# Mutating a minibinder against the RNA-binding protein YhbY

Target, the ribosome assembly protein YhbY from a Marinimicrobia bacterium: MKITSKQRQYLRGLAHSLNPYIIIGKNGLNESSIKSIDKSLKNHELIKVKVQIGDKKQLAPLIEKETNSFVVGIIGKIIILYRFSPDKGDDSIKIP

Starting minibinder, 67 residues: SYIYRIKATFGNVPVFFNEPAGNKTKAEVEAEAKEYLKELQKDDPELLPPDMEPKIEIVLKDEDDDQ

Predicted structure:
């Protein structure tokens, strides 16, 4: 599945008012935190993860790979993630 | 080597971090975790209110184990 630049921009706009759902502290990216991110993506499709310490440029691709999601933006300590969830049905985010 | 995996939950917001185990007991790690969490609360008091007590879960794990 691919997401266009226009779709990423749309999703970043939707994410503006969201609060972070999950915080990753020192050495906190692990199986448990990945499972938590996966669950949040299943329930919400569009989430913010706050990374307190670490290189977001290195961590973002790892999270993307481990959760089969898309990074749609990185703003300060915040990584914005999107993943379509078929379980949402009509509540799924409509992207252009 | 062994690590302590820590999950601290503020309301609906989980915070994940790890500490190397060394010779530390679970009680010692919990005390250190509380100090680290106080620093995070100072850094982001709107998301992590300083007067909110987190629910802390600590599990000892082998770093080479995916479980």
């Amino acid at each position: 599945m691919k997401i266009t630049s226009k779709q990423r921009q749309y999703l970043r706009g939707l994410a503006h008012s969201l609060n972070p759902y999950i915080i990753i502290g020192k050495n906190g990216l692990n199986e448990s935190s990945i499972k938590s991110i996966d669950k949040s993506l299943k329930n919400h499709e569009l989430i913010k993860v706050k990374v307190q310490i670490g290189d977001k440029k290195q961590l973002a691709p790892l999270i993307e790979k481990e959760t089969n999601s898309f990074v749609v933006g990185i703003i300060g300590k915040i990584i914005i993630l999107y993943r379509f969830s078929p379980d949402k049905g009509d509540d799924s985010i409509k992207i252009p | 080597s062994y690590i302590y995996r820590i999950k601290a939950t503020f309301g609906n917001v989980p915070v994940f971090f790890n500490e190397p185990a060394g010779n530390k007991t679970k009680a010692e790690v919990e005390a250190e975790a509380k100090e680290y969490l106080k620093e995070l609360q100072k850094d982001d008091p709107e998301l992590l209110p300083p007067d909110m007590e987190p629910k802390i879960e600590i599990v000892l794990k082998d770093e080479d184990d995916d479980q």

The site centres on the target's Ile22–Ile24 strand, the loop that follows it and a helix bearing Ser32, Ser33 and Ser36. The binder's second strand pairs with this stretch through backbone hydrogen bonds, while its helix and a loop reach target Gln52 and Lys50. All structures and binding effects here are computed and await experimental confirmation.

Each mutant is built on the running best, initially the starting design. Residues below belong to the binder unless marked as the target's.

## Arg5Ser/Phe16His/Asp44Glu

Arg5 rests against target Asn30, Phe16 lies between the target's strand and helix, and Asp44 forms a salt bridge with target Lys50. The predicted interface after these mutations is far less stable. No reliable bound structure emerges. Histidine may be too polar beside the target's isoleucines, but the three effects cannot be separated.

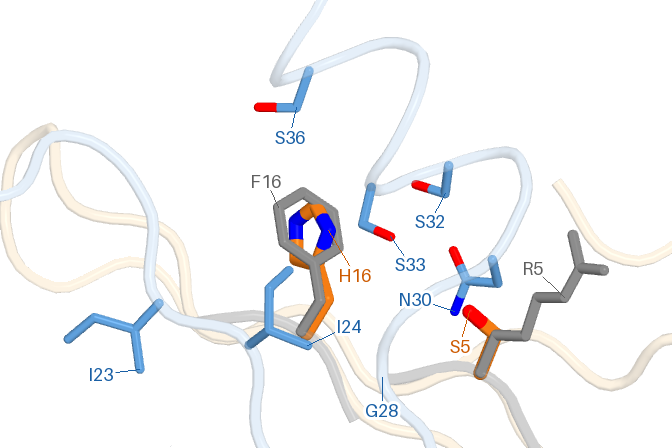
Phe16His and Arg5Ser overlaid on the earlier pose near target Ile24, Asn30 and Ser33, with old side chains gray, new ones orange and target residues blue. Only one of the repeated predictions is pictured each time, with dashes for its possible hydrogen bonds; only those that persist from model to model count as bonds in the text.

## Phe16Tyr/Glu19Ser/Gln67Thr

Phe16 contacts target Ile22, Ile24, Gly28 and the helix serines, Glu19 pairs with target Lys26, and Gln67 grazes target Glu31. The computed verdict is greatly reduced binding. Tyr16 gains a hydrogen bond to target Ser36 but loses target Gly28, Ser19 makes no lasting contact, and Thr67 stays peripheral. The lost salt bridge or a crowded hydroxyl could outweigh the new bond.

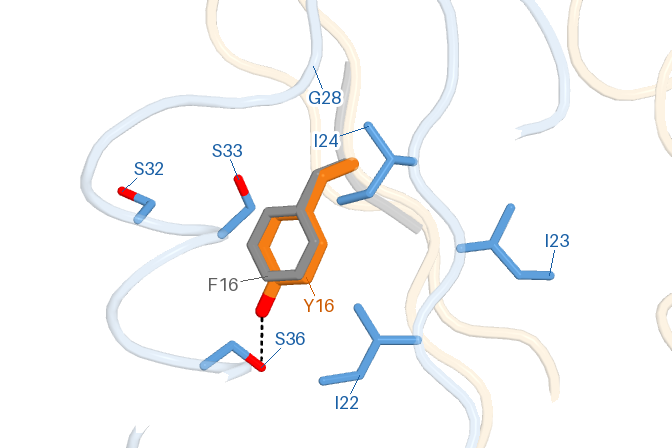
Phe16Tyr among target Ile22, Ile24, Gly28 and Ser36.

## Phe16Met/Phe17Glu/Gln67Leu

Phe16 fills the pocket between the target's strand and helix, Phe17 covers target Gly25 and Lys26, and Gln67 brushes target Glu31. Relative to the running best, these mutations make the predicted interaction much weaker. The binder cannot be placed with confidence, perhaps because removing both rings takes away too much packing surface.

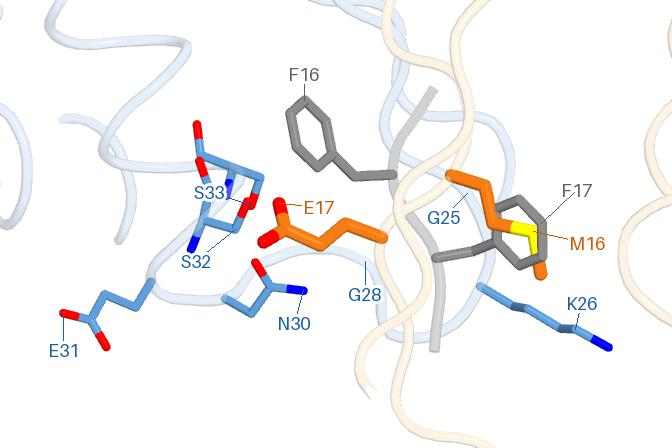
Phe16Met and Phe17Glu overlaid on the earlier pose near target Gly25, Lys26 and Ser33.

## Glu19Lys

Glu19, on the pairing strand, makes a salt bridge with target Lys26. Reversing its charge is predicted to give a far poorer binder than the running best. The complex has no well-defined arrangement. The likely cause is that an attraction to target Lys26 becomes a repulsion between two lysines.

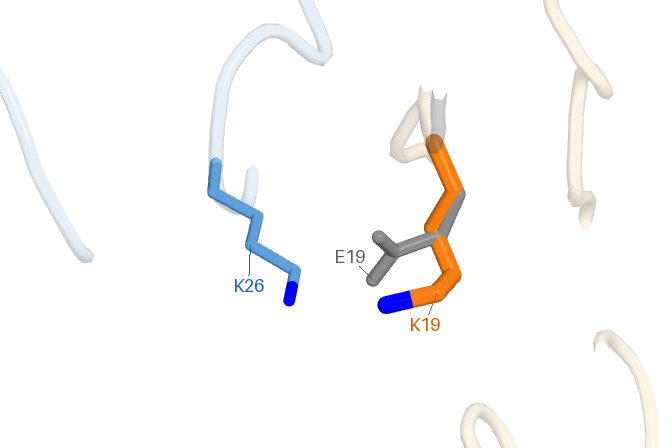
Glu19Lys overlaid on the earlier pose beside target Lys26.

## Phe16Glu/Asn18Leu/Leu47Met

Phe16 occupies the pocket, Asn18 hydrogen-bonds to target Lys26, Asn27 and Asn30, and loop residue Leu47 touches target Pro20 and Ile23. The mutant is expected to grip the target far less firmly than the running best. Its contacts are uncertain. Burying a carboxylate beside isoleucines is usually costly, though the other mutations may contribute.

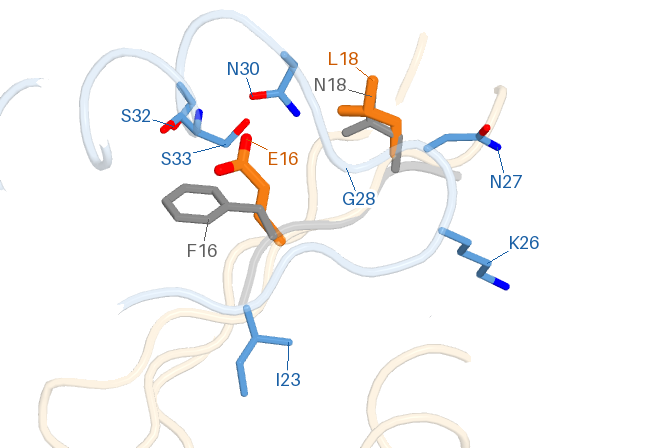
Phe16Glu and Asn18Leu overlaid on the earlier pose near target Lys26, Asn27 and Asn30.

## Asn12Trp/Pro14Ile/Val15Trp

Asn12 skims target Tyr21 from a loop, while Pro14 and Val15 lie against target Ile22 and Ile23 respectively. The modelled interface after these mutations is much less stable. No convincing binding mode appears. The added bulk may keep the strands too far apart to pair.

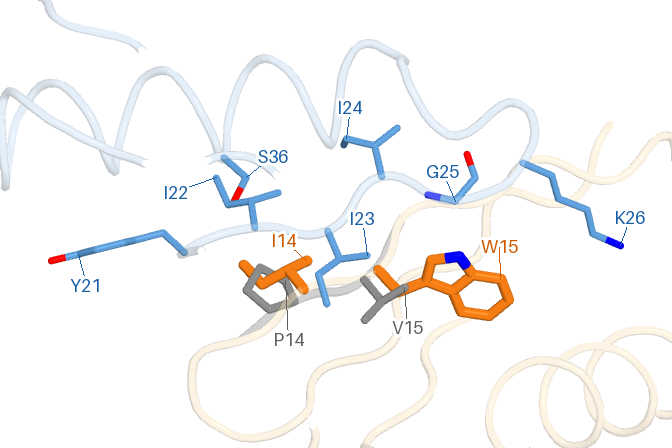
Pro14Ile and Val15Trp overlaid on the earlier pose along target Tyr21, Ile22 and Ile23.

## Phe17Trp

Phe17 lies over target Gly25 and Lys26. The predicted verdict is essentially unchanged binding, so the mutation is not kept. Trp17 covers the same residues, while Tyr36 loses its hydrogen bond to the backbone of target Lys26. There seems to be room for a larger ring over the glycine, without a clear benefit.

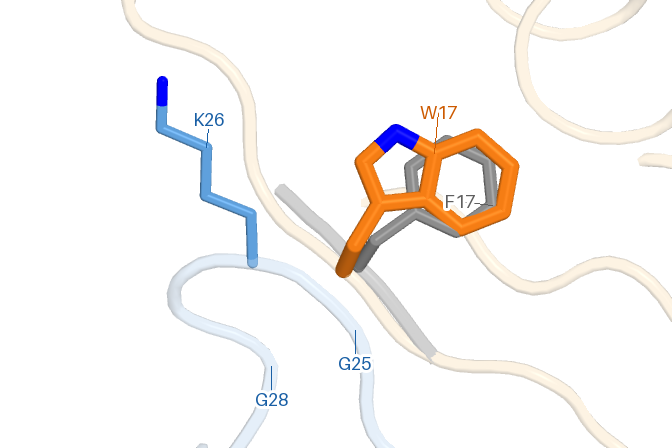
Phe17Trp beside target Gly25, Lys26 and Gly28.

## Phe16Met

Phe16 touches target Ile22, Ile24, Gly28, Ser32, Ser33 and Ser36. Relative to the running best, methionine makes the computed interaction far weaker. Met16 keeps the backbone bonds to target Ile23 and Gly25, but packs only against target Ser33 and Ser36. Arg5 also moves from target Asn30 to Ser32. Hydrophobicity alone appears insufficient: the pocket seems to need a broad ring that spans strand and helix.

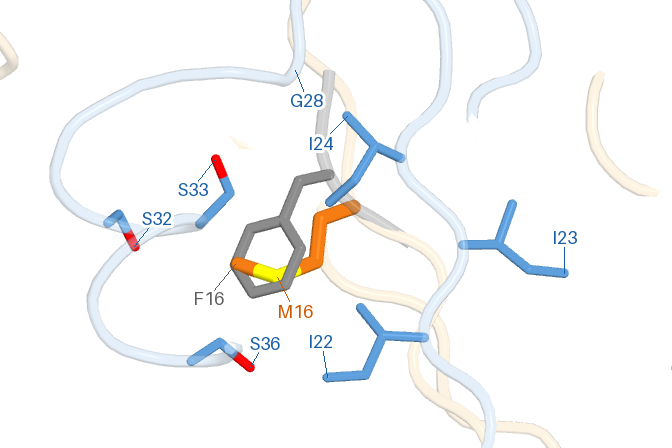
Phe16Met among target Ile22, Ile24, Ser33 and Ser36.

## Arg5Glu/Pro14Lys/Val15Ile

Arg5 contacts target Asn30, Pro14 touches target Ile22 and bonds to the backbone of target Ile23, and Val15 leans on that same Ile23. These mutations give a better predicted binder, which becomes the running best.

Lys14 adds a backbone hydrogen bond with target Tyr21, against which Asn12 and Val13 now settle. Ile15 retains target Ile23, and Glu5 makes only glancing contact. Phe17 and Tyr36 lose their contacts with target Lys26. Proline lacks an amide hydrogen, so replacing it plausibly extends the strand pairing, although no mutant tests this alone.

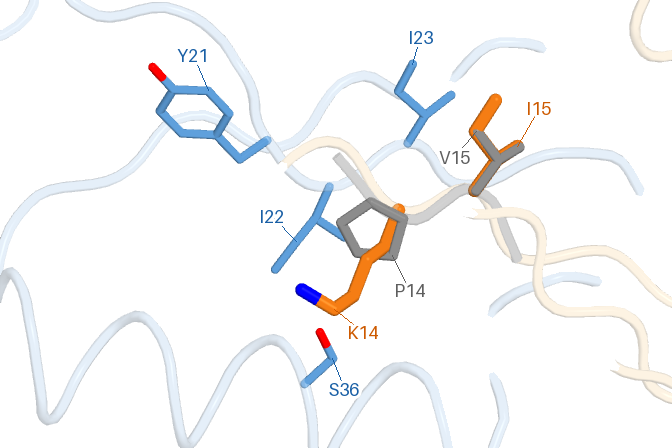
Pro14Lys and Val15Ile along target Tyr21, Ile22 and Ile23.

## Phe16Pro/Leu40Phe/Leu47Ile

Phe16 fills the pocket and bonds to the target's backbone, Leu40 meets target Gln52, and Leu47 meets target Pro20. Compared with the running best, the mutant is predicted to hold the target much less firmly. Pro16 loses the backbone bonds to target Ile23 and Gly25, and Asn18 loses its own to target Lys26. Gains elsewhere, including Phe40 reaching target Ile23 and Gly25, apparently cannot offset the broken pairing.

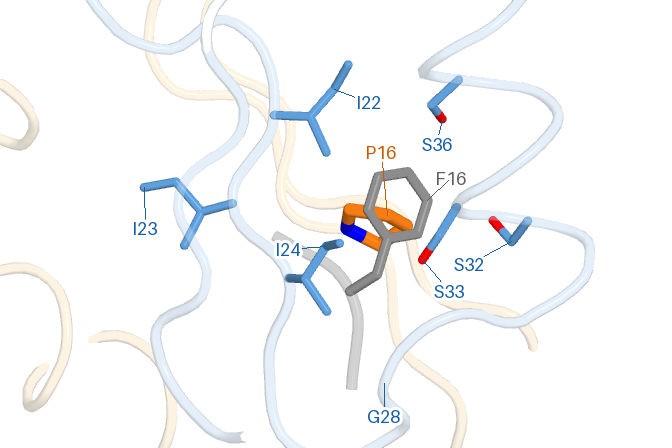
Phe16Pro among target Ile22, Ile23, Ser32 and Ser33.

## Ile15Asp/Phe17Leu/Leu40Ile

Ile15, Phe17 and Leu40 sit against target Ile23, Gly25 and Gln52 respectively. The interface after these mutations is expected to be far less stable. The binder's position is unresolved. Aspartate is a reasonable suspect, since it forms strands poorly and would put a charge against a hydrophobic side chain.

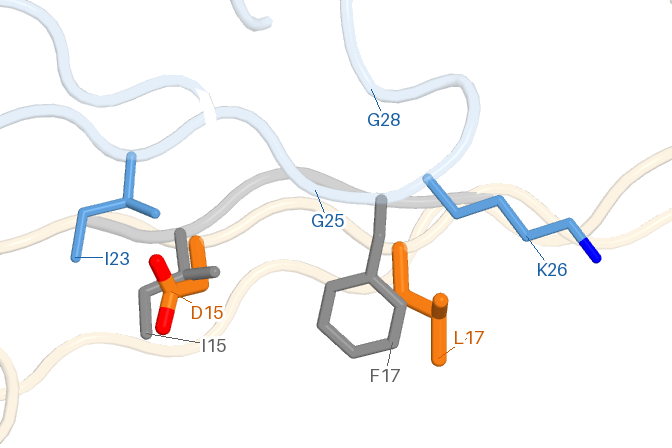
Ile15Asp and Phe17Leu overlaid on the earlier pose near target Ile23 and Gly25.

## Glu5Gln/Phe16Tyr/Leu47Lys

Glu5 lightly brushes target Asn30 and Ser32, Phe16 sits in the pocket, and Leu47 touches target Pro20. The modelled verdict is sharply reduced binding. There is no dependable structure to inspect. Tyrosine's hydroxyl and lysine's charge may each be unwelcome where a nonpolar side chain sat.

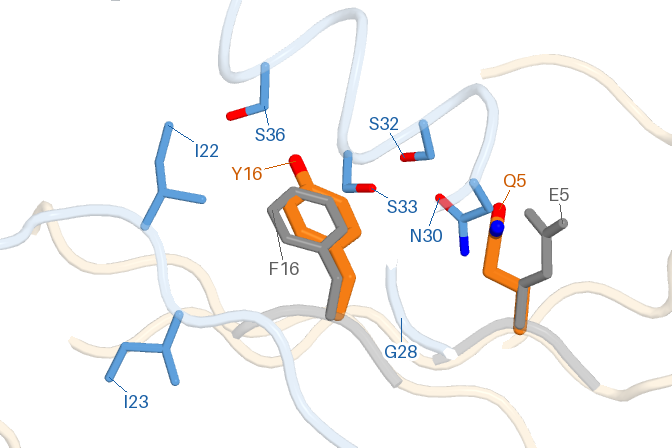
Phe16Tyr and Glu5Gln overlaid on the earlier pose near target Ile22, Asn30 and Ser36.

## Lys14Met/Ile15Thr/Phe17Glu

Lys14 pairs with the backbone of target Tyr21 and Ile23, Ile15 contacts target Ile23, and Phe17 covers target Gly25. The predicted interaction is neither clearly stronger nor weaker, and the running best stays. All three replacements preserve these contacts, which suggests that position 14 works mainly through its backbone. Salt bridges appear from Glu19 to target Lys26 and from Asp43 to target Lys50, possibly compensating for lost hydrophobic surface.

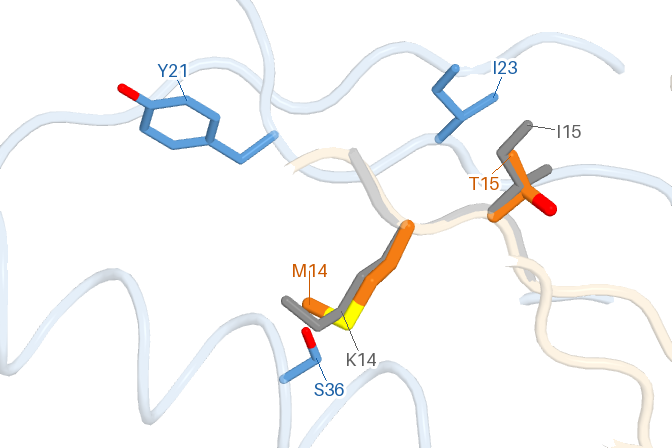
Lys14Met and Ile15Thr beside target Tyr21 and Ile23.

## Asn18Ala

Asn18 pairs with the backbone of target Lys26 and also hydrogen-bonds to target Asn27 and Asn30. Alanine makes the design a better binder in the prediction, and the mutation is carried forward. Ala18 loses the bond to target Asn30, but its backbone bonds to target Lys26 and Asn27, and it still packs against the latter. The polar side chain may have cost more to desolvate and hold in place than its bonds returned.

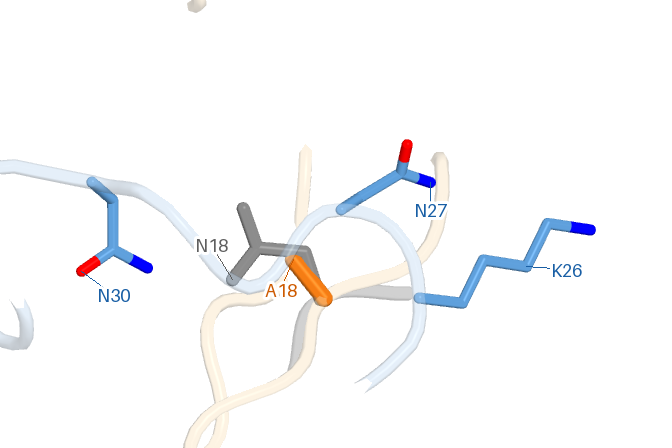
Asn18Ala beside target Lys26, Asn27 and Asn30.

## Glu5Gln

In the running best, Glu5 on the first strand rests against target Asn30. The mutant is expected to grip the target about as firmly and is not retained. Gln5 makes the same contact, so the negative charge seems unimportant here.

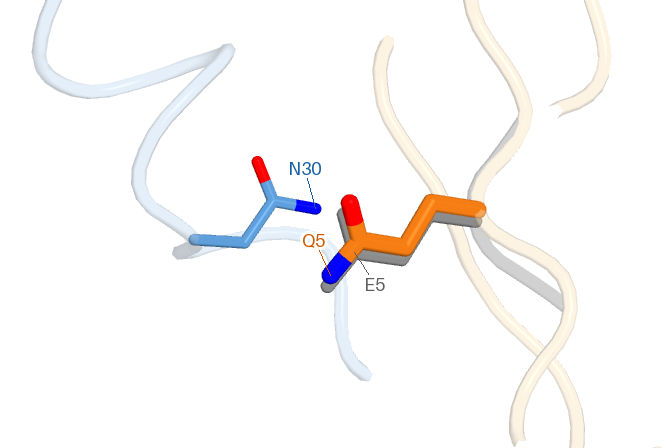
Glu5Gln beside target Asn30.

## Asn12Gln/Lys14Arg/Phe16Ala

Asn12 lies against target Tyr21, Lys14 pairs with the target's strand, and Phe16 fills the pocket. The computed interface after these mutations is much less stable. No trustworthy placement is found. The first two changes are conservative, which makes an emptied pocket the likeliest explanation.

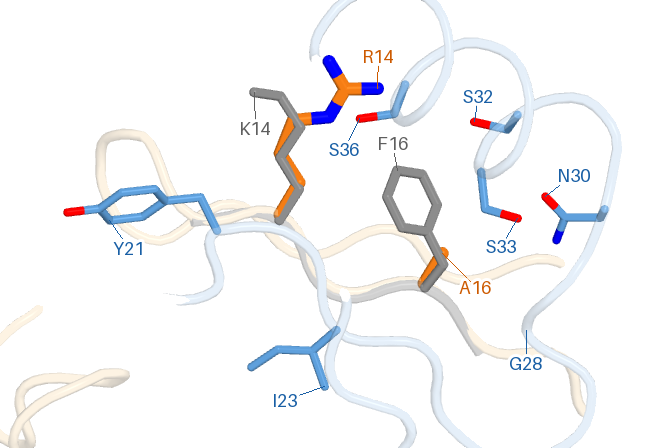
Phe16Ala and Lys14Arg overlaid on the earlier pose near target Tyr21, Ile23 and Ser33.

## Tyr36Phe

Tyr36, on the binder's helix, has only marginal contact with target Gly25, Gln52 and Ile53. The verdict on removing its hydroxyl is a large drop in predicted binding. Phe36 has no persistent target contact, the binder shifts, and Val13 loses target Tyr21. The hydroxyl may help position the binder, but its faint contacts do not explain so large an effect.

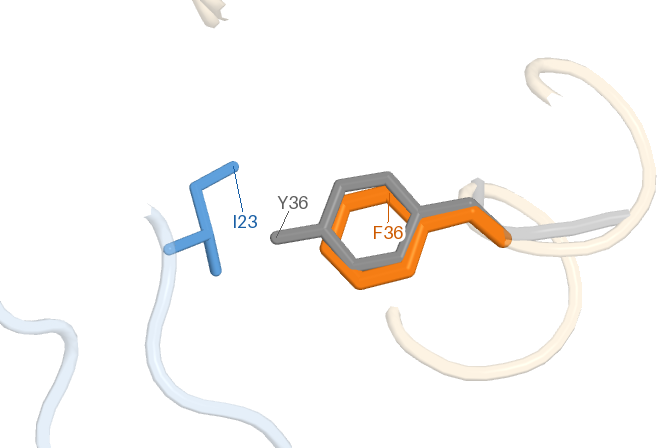
Tyr36Phe near target Ile23, with the old binder overlaid on the new pose.

## Glu5Gln/Ile15Val/Phe17Trp

Glu5, Ile15 and Phe17 touch target Asn30, Ile23 and Gly25 respectively. Relative to the running best, these mutations make the predicted interaction stronger, and all are kept. Each new residue retains the same partner, while Leu47 gains target Ile23 and Phe16 loses target Gly28. Glu5Gln and Phe17Trp each change little alone, the latter in the starting design. Valine may leave room for Leu47, or the benefit may depend on the combination.

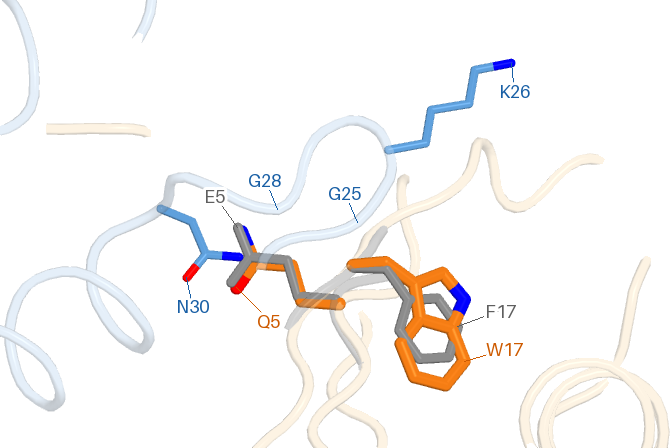
Phe17Trp and Glu5Gln near target Gly25, Lys26 and Asn30.

## The resulting design: Arg5Gln/Pro14Lys/Phe17Trp/Asn18Ala

The last mutant is the overall best and is predicted to bind far better than the starting design. Position 15 is back to its original valine.

Final sequence: SYIYQIKATFGNVKVFWAEPAGNKTKAEVEAEAKEYLKELQKDDPELLPPDMEPKIEIVLKDEDDDQ

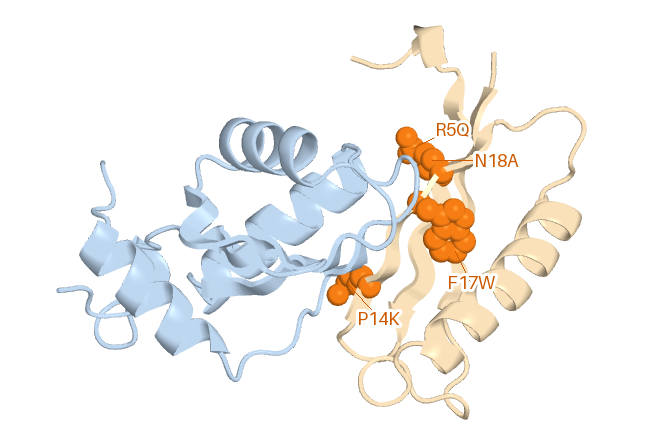
The whole final complex, with the target pale blue, the binder pale orange and side chains that differ from the start as orange spheres.

## What YhbY wants from a binder

The predictions favor an unbroken strand whose positions 14, 16 and 18 pair with the backbone of target Tyr21, Ile23, Gly25 and Lys26. Its anchor is Phe16, spanning the target's isoleucines and helix serines. Every mutant that replaces it fares far worse, although only methionine is tested alone.

Around this anchor, the favored designs have a backbone hydrogen donor at 14, such as lysine, and a compact, beta-branched residue at 15 against target Ile23. Position 17 is more permissive, with tryptophan in the best design, and alanine is preferred to asparagine at 18. Beyond the strand, Tyr36 is worth keeping. The best design also retains Leu40 against target Gln52, Asp44 paired with target Lys50, and Leu47 and Leu48 around target Ile23.

The predictions argue against lysine at 19, facing target Lys26, even though the best design lacks a steady salt bridge there. Less certainly, because the evidence comes from combined mutations, they also disfavor proline within the pairing strand and a bulky or charged side chain at 15.